Interviewer: The target is the periplasmic divalent cation tolerance protein CutA from Sphingomonadaceae: MSEKIALVYTLFGSTEEARRVAMILIEEKLIVCANHLAPVVSQYLWEGELVEDQEHPSLFKTSDSNVAATMARLKELHGYDTPAILSWLADRAEPAFDNWVKAQLQRT

The starting binder is an antibody Fv: VH: EVQLVQSGAEVKKPGESLKISCKGSGYTRTSPNSGWVRQMPGKGLEWMGIIYPTTSVTRYSPSFQGQVTISADKSITTAYLQWSSLKASDTAMYYCAREDDSKQTGFGYWGQGTLVTVSS VL: DIVMTQTPLSSPVTLGQPASISCRSSQSLFPDLLPLFLSWLQQRPGQPPRLLIYKASSRASGVPDRFSGSGAGTDFTLKISRVEAEDVGVYYCMQDLFRRITFGGGTKVEIK

The two are predicted to dock like this:
């Protein structure tokens, strides 16, 4: 009946790349909108060494049925070889916003 | 290696319909977005429109909206450009162009062109 | 629509000498983004267009290093450091920001 909204999360090397990728995904109707978050410090191990980087996270909003296609397209467009790309479902959405999302993803 | 092969040259009369094709091969992943470019004899390049095969969304340049139809087959390897009623002014070379599905934002793949001649 | 204006219309050049082609956009709604969507194409006589430069300054695969792109805001330049015989053709700038692509009018490079 009511398809849930999905959130897709990834990080970019720059704000400009985040904006570029978001514009493409919106134009292709894979997502309805993007939130470009404040830069973060990312910590991880690389070849046994602790690494710190600045990264630029983004949240993309789409429908559950678009998640697989959105993640595949993100991997194609992403500047990293192995980007972190994660998704989860919003348990609930405010009805007017939910309707707006569905309207934006209509493919006609 | 990626290749775009377009259908052969066409000689048509005004009022006739036409559908030309652009078949891609050599891709290792989903077919990229397919666009169409017109080049009138001795003139520059004109963007006609694009199809996003994953979503089947089409976008047209204002000059071509309602004048042509861009489509793709279900396998998304072949894109089409079609006219319901050709005019003499449709005489031109037509190129298909596809985005590289890497980190590029340009059109890295181009077909050989299809010459369409519309005359009485 | 963004209008892309190229200059010069024709660039006759001596072999081994440089050539410079300019492209200017009619507007800069997102001046920090336009370079990410700015490309240069080469069309040799009788051939389809070929991608040379994407993202204003990045060379496409197989493009010799004598080709370089630069620019920001509304003004972009393609340079050929040493023109060779195979560089004869028409060069187009192209922008694909938002929903519609537009081309410059083209610049013919020829050997004099």

Where do they meet?

Designer: On a mostly helical patch. Every structure and binding effect here is computed, not measured, and numbering is sequential along each chain. VL covers target Met23 and Arg20, with salt bridges from VL Asp32 to target Arg19 and VL Lys55 to target Glu17. VH faces target Glu27, Glu28, Arg73 and Glu76, and reaches the target's loop residues Lys29, Leu30 and Arg107.

Interviewer: Each trial is compared with the best design so far, the parent. First is VH Lys103Gly in CDR-H3, where the lysine rests against target His78 and Gly79. How would it fare?

Designer: Likely better, so it becomes the parent. The glycine only grazes target Arg20, Glu76 and Leu77. VH Gln104 gains a hydrogen bond to the backbone of target Leu77, and VL Phe30 settles against target Met23, while VH Thr105 leaves target Arg20. Removing the side chain may let the loop fit more comfortably.

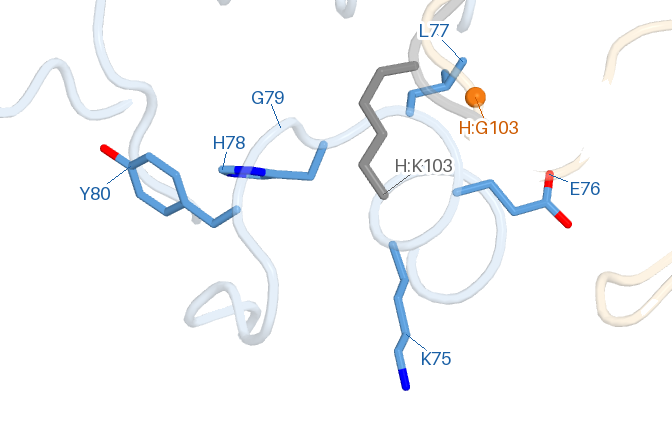
VH Lys103Gly beside target Glu76, Leu77, His78 and Gly79, with the old side chain gray, the new residue orange and the target's residues blue. Throughout, dashed lines are the polar contacts of just the one model drawn; the discussion ignores those that don't recur across predictions.

Interviewer: In CDR-H2, VH Thr55 hydrogen-bonds to the backbone of target Glu28 and touches target Leu30 and Arg107, while VH Val57 lies against target Lys29 and Arg107. Is VH Thr55Asp + Val57Glu worth pursuing?

Designer: No, predicted binding is far worse, and no reliable pose emerges. Acids might seem to suit the target's lysine and arginine, but they probably spoil the packing and bring negative charge near target Glu27 and Glu28.

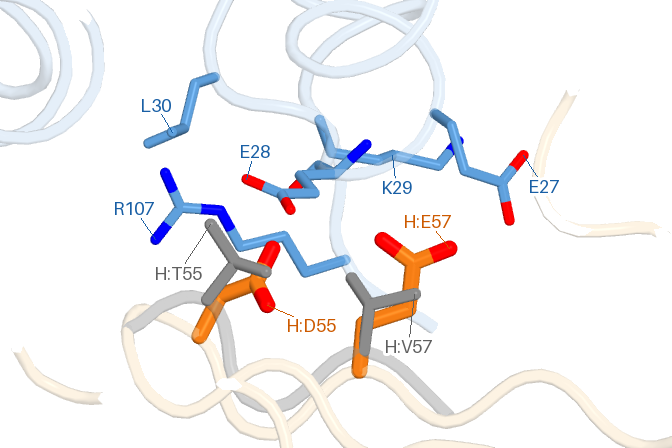
VH Thr55Asp + Val57Glu with target Glu27, Glu28, Lys29, Leu30 and Arg107.

Interviewer: VH Asn33 hydrogen-bonds to target Glu28, and VL Leu36 leans on target Glu16 and Arg20. Does binding survive VH Asn33Tyr + VL Leu36His intact?

Designer: No, it is predicted to weaken greatly, leaving the binder's placement uncertain. Tyrosine may be too large for the asparagine's spot, and histidine may pack less well than leucine. Their effects cannot be separated.

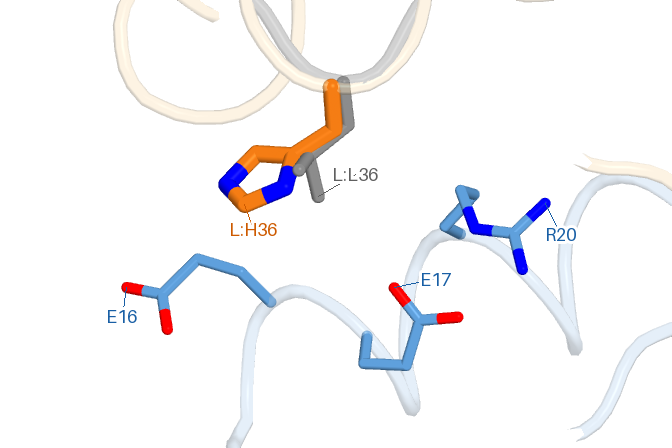
VL Leu36His with target Glu16, Glu17 and Arg20.

Interviewer: VH Arg59 lies along target Glu27 and forms a salt bridge with it. Is the VH Arg59Gly version a better binder than the parent?

Designer: No, it is modelled as a poorer one, without a dependable structure. Glycine supplies neither charge nor side-chain packing, so this parent probably loses part of its hold on target Glu27.

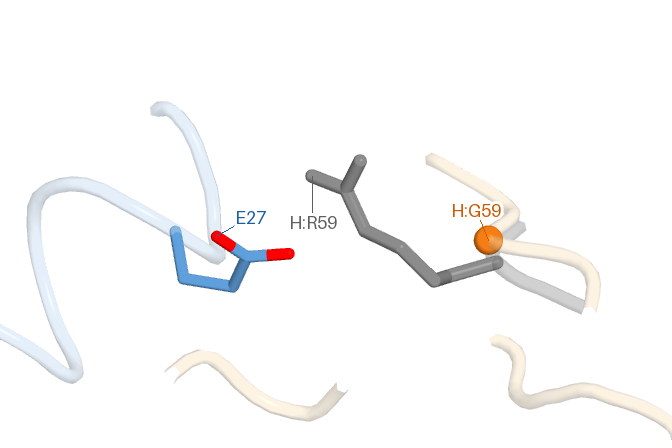
VH Arg59Gly with target Glu27.

Interviewer: VH Arg29Tyr + Arg59Asn replaces that same partner of target Glu27, plus an arginine touching target Glu76. Is binding up, down or flat?

Designer: Far down in the prediction, with no trustworthy contacts to read. Losing this parent's salt bridge to target Glu27 may contribute, as may removing two positive charges opposite an acidic surface.

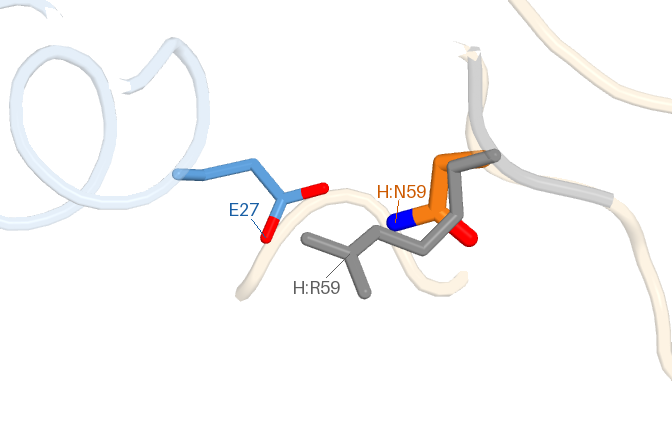
VH Arg59Asn with target Glu27.

Interviewer: VH Val57Asp changes only the valine against target Lys29 and Arg107. Should a colleague expect poorer, comparable or stronger binding?

Designer: Much poorer, by the prediction. The pose is unresolved, but this time the loss belongs to one position. I infer that valine covers the hydrocarbon stems of those target side chains, a job that a short, charged aspartate does badly.

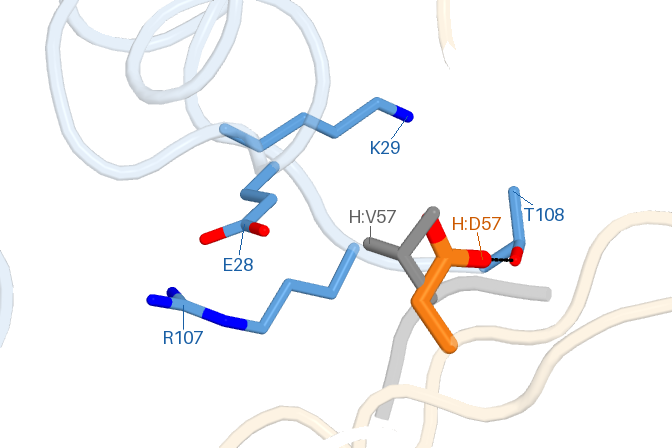
VH Val57Asp with target Glu28, Lys29, Arg107 and Thr108.

Interviewer: VH Asn33Lys + VL Phe98Arg replaces the hydrogen-bond partner of target Glu28 and a ring resting on target Met23. How would that fare?

Designer: Likely worse than the parent, and no clear arrangement emerges. Lysine complements glutamate in charge but may be too long here, while arginine puts a charge against nonpolar methionine. Either could be responsible.

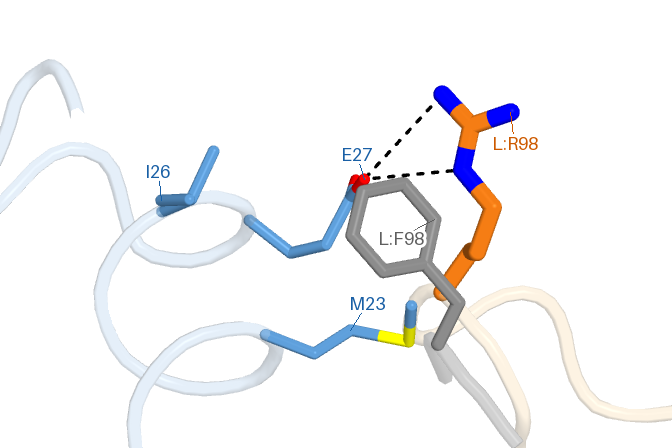
VL Phe98Arg with target Met23, Ile26 and Glu27.

Interviewer: VH Arg29Tyr + Arg59Tyr puts rings in place of the arginines that meet target Glu76 and Glu27. Is it worth pursuing?

Designer: No, computed binding is far worse, with no settled pose. Tyrosine can pack and hydrogen-bond, but it cannot form the salt bridge to target Glu27. That may matter, though the share due to VH Arg29Tyr is unknown.

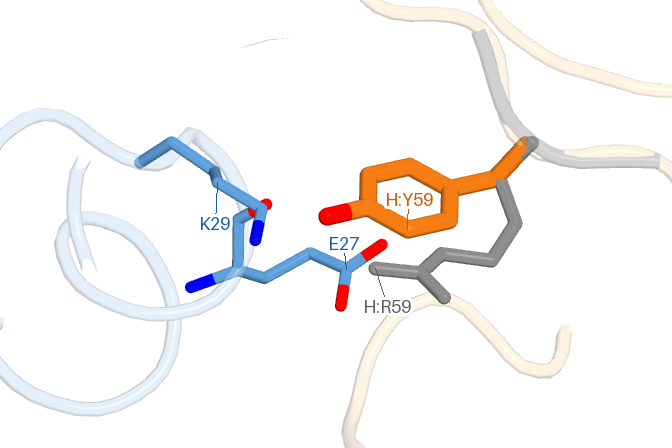
VH Arg59Tyr with target Glu27 and Lys29.

Interviewer: VH Gly103 just brushes target Arg20, Glu76 and Leu77. Does binding survive VH Gly103Ser intact?

Designer: No, it is expected to weaken. Serine finds no lasting contact, VH Tyr52 loses a hydrogen bond to target Glu27, and VL Phe30 comes off target Met23. Since glycine outranks both lysine and serine, the loop may need its backbone freedom or its lack of a side chain.

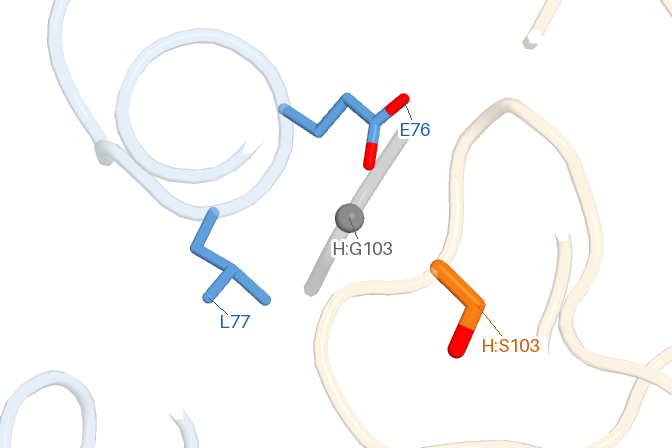
VH Gly103Ser with target Glu76 and Leu77.

Interviewer: VH Thr54 has only glancing contact with target Leu30, Ala69 and Arg107, and VH Gly106 has no regular partner. Is VH Thr54Leu + Gly106Lys a better binder than the parent?

Designer: Yes, it is predicted to be better, and both changes carry forward. The leucine lies against target Arg73, and the lysine forms a salt bridge with target Glu27, which also gains a hydrogen bond from the backbone of VL Arg99. Meanwhile, VH Arg59 gives up its bridge to that glutamate, VH Gln104 its bond to target Leu77, and VL Phe37 its contact with target Ile24. The new packing and charge pairing apparently outweigh those losses, but neither change can be credited alone.

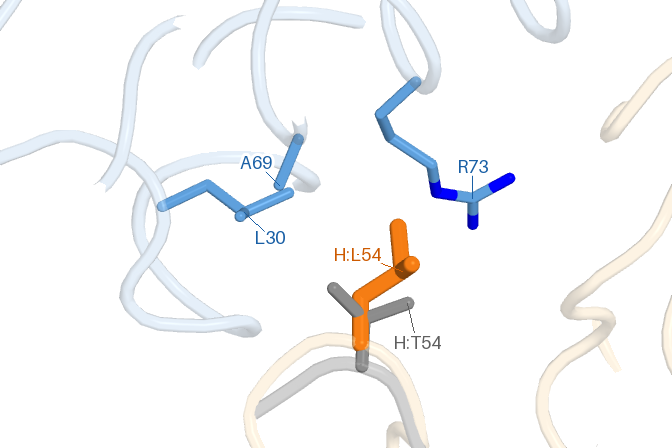
VH Thr54Leu with target Leu30, Ala69 and Arg73.

Interviewer: VH Arg29 now forms a salt bridge with target Glu76, close to the like charge of target Arg73. VH Thr55 still meets the target's Glu28 backbone, Leu30 and Arg107. Up, down or flat after VH Arg29Asn + Thr55Gln?

Designer: Sharply down, as computed, and the complex is too uncertain to inspect. Glutamine may be too long to reproduce threonine's backbone hydrogen bond, and asparagine cannot keep the salt bridge. The trial does not show which matters more.

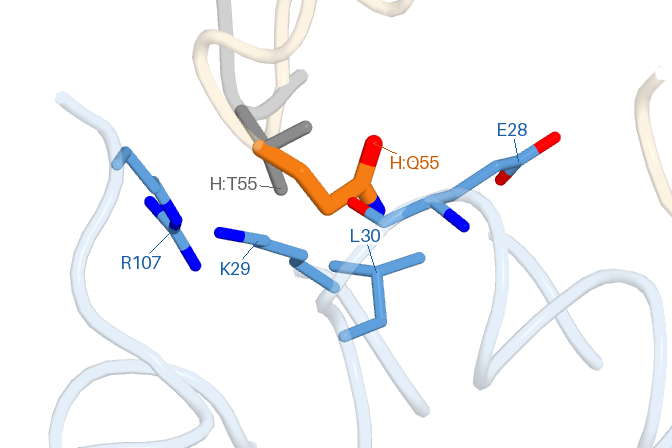
VH Thr55Gln with target Glu28, Lys29, Leu30 and Arg107.

Interviewer: VH Pro53Ser changes a CDR-H2 residue with no sustained target contact. Should a colleague expect poorer, comparable or stronger binding?

Designer: Stronger, by the prediction, so this becomes the parent. Serine makes no sustained contact either. VH Arg29 loses its packing and salt bridge with target Glu76, along with its closeness to target Arg73. The contacts do not clearly explain the gain, though replacing proline might relax the loop.

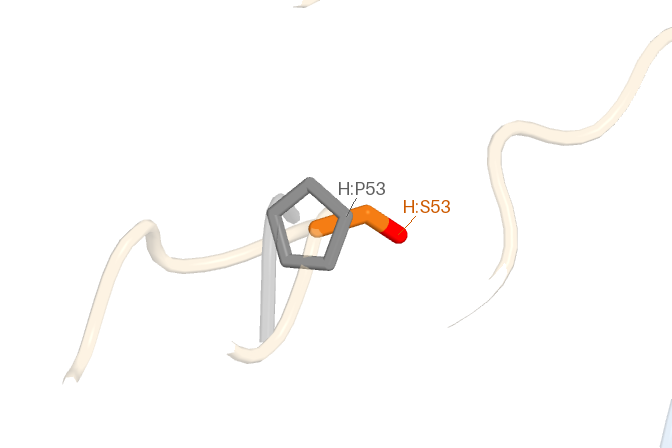
VH Pro53Ser, with no target residue close enough to be drawn.

Interviewer: VH Ser102 skims target Glu76 and Leu77. Is VH Ser102Gly worth pursuing?

Designer: Not for binding, which is predicted to be about the same, so the parent stays. Glycine skims the same residues, suggesting that the hydroxyl adds little. VH Arg29 regains its bridge to target Glu76 and its proximity to target Arg73, without evident benefit.

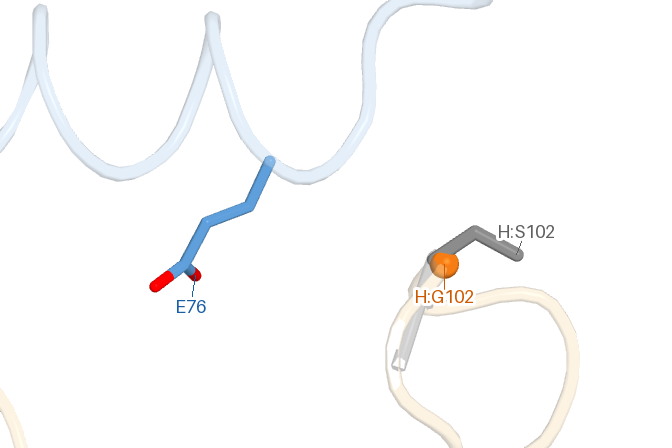
VH Ser102Gly with target Glu76.

Interviewer: VH Asn33 hydrogen-bonds to target Glu28, while VH Tyr52 hydrogen-bonds to target Glu27 and lies across both glutamates. Does binding survive VH Asn33Ser + Tyr52Phe intact?

Designer: No, modelled binding weakens. Phenylalanine keeps the packing but lacks the bonding hydroxyl, and serine makes no stable contact. VH Arg59 also loses a hydrogen bond to the backbone of target Glu27 and sits near the like charge of target Lys29, while VH Arg29 touches target Glu76 again. The missing hydrogen bonds are the likely cost.

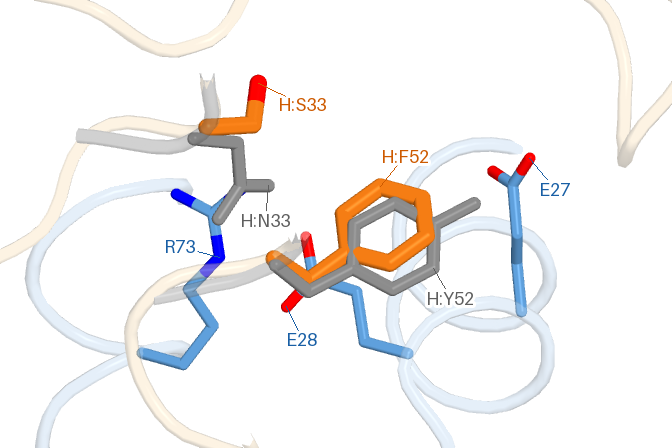
VH Asn33Ser + Tyr52Phe with target Glu27, Glu28 and Arg73.

Interviewer: VH Asn33Asp changes only that hydrogen-bond partner of target Glu28. Up, down or flat?

Designer: Far down in predicted binding, with no credible pose. Aspartate is nearly the same size as asparagine, which points to chemistry: it replaces a hydrogen-bond donor with a negative charge that probably repels the glutamate.

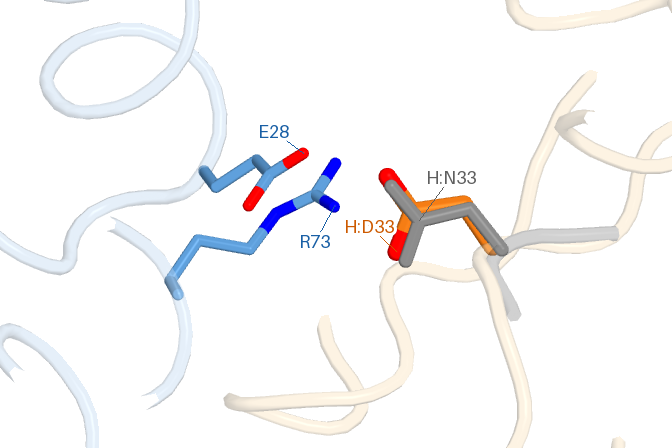
VH Asn33Asp with target Glu28 and Arg73.

Interviewer: In this parent, VH Arg59 touches target Glu27 and hydrogen-bonds to its backbone. Does VH Arg59Asn alone make a better binder?

Designer: No, they are predicted to be on par, and the parent is kept. Asparagine scarcely reaches target Glu27, while VH Arg29 recovers its bridge to target Glu76, near target Arg73. The earlier replacements of VH Arg59 remove a salt bridge that VH Lys106 now supplies, which may explain the tolerance here.

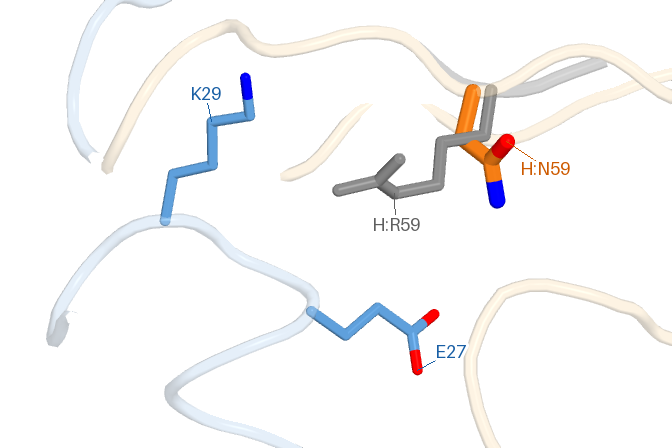
VH Arg59Asn with target Glu27 and Lys29.

Interviewer: VH Thr30 hydrogen-bonds to target Glu76. And binding after VH Thr30Gly: up, down or flat?

Designer: Essentially flat, as computed, so threonine stays. Glycine holds no steady contact, suggesting that this hydrogen bond contributes little, perhaps because water can replace it.

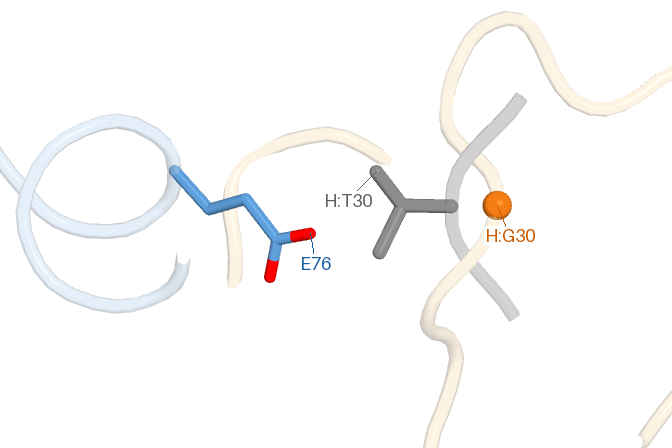
VH Thr30Gly with target Glu76.

Interviewer: Which design ranks best overall?

Designer: The one carrying VH Pro53Ser + Thr54Leu + Lys103Gly + Gly106Lys, which has a confidently modelled interface and is predicted to bind far better than the start. Its sequence is: VH: EVQLVQSGAEVKKPGESLKISCKGSGYTRTSPNSGWVRQMPGKGLEWMGIIYSLTSVTRYSPSFQGQVTISADKSITTAYLQWSSLKASDTAMYYCAREDDSGQTKFGYWGQGTLVTVSS VL: DIVMTQTPLSSPVTLGQPASISCRSSQSLFPDLLPLFLSWLQQRPGQPPRLLIYKASSRASGVPDRFSGSGAGTDFTLKISRVEAEDVGVYYCMQDLFRRITFGGGTKVEIK

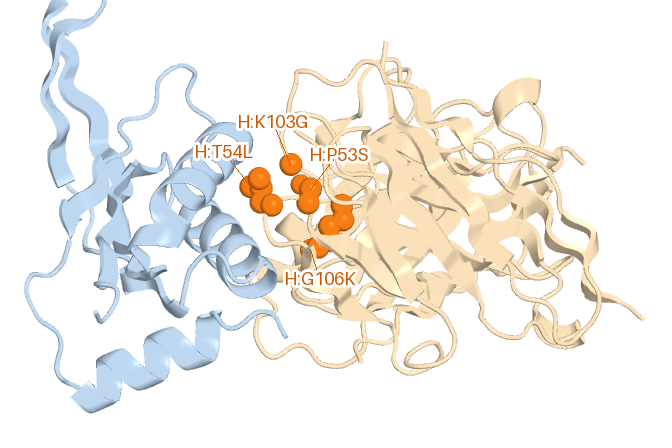
The whole final complex, with the target pale blue, the binder pale orange and the side chains that differ from the start as orange spheres.

Interviewer: What does this target want from a binder?

Designer: The predictions favor hydrogen-bond donors and a well-placed positive charge around target Glu27 and Glu28, supplied by VH Asn33, Tyr52, Thr55 and Lys106. They also favor nonpolar packing against the target's basic side chains: VH Val57 on target Lys29 and Arg107, and VH Leu54 on target Arg73, although the leucine's benefit is seen only together with VH Lys106. For the loops, they prefer VH Ser53 and VH Gly103, whose backbone bonds to target Arg20 in the final model.

On the VL side, that model keeps leucines and phenylalanines over target Arg20 and Met23, flanked by salt bridges, though no trial isolates them. VH Thr30, Ser102 and, in the final parent, Arg59 each tolerate a smaller residue. The predictions argue against aspartate at VH 33 or 57 and against serine or lysine at VH 103. Less certainly, they discourage other replacements of VH Asn33 or Thr55, and leaving target Glu27 without a positive partner.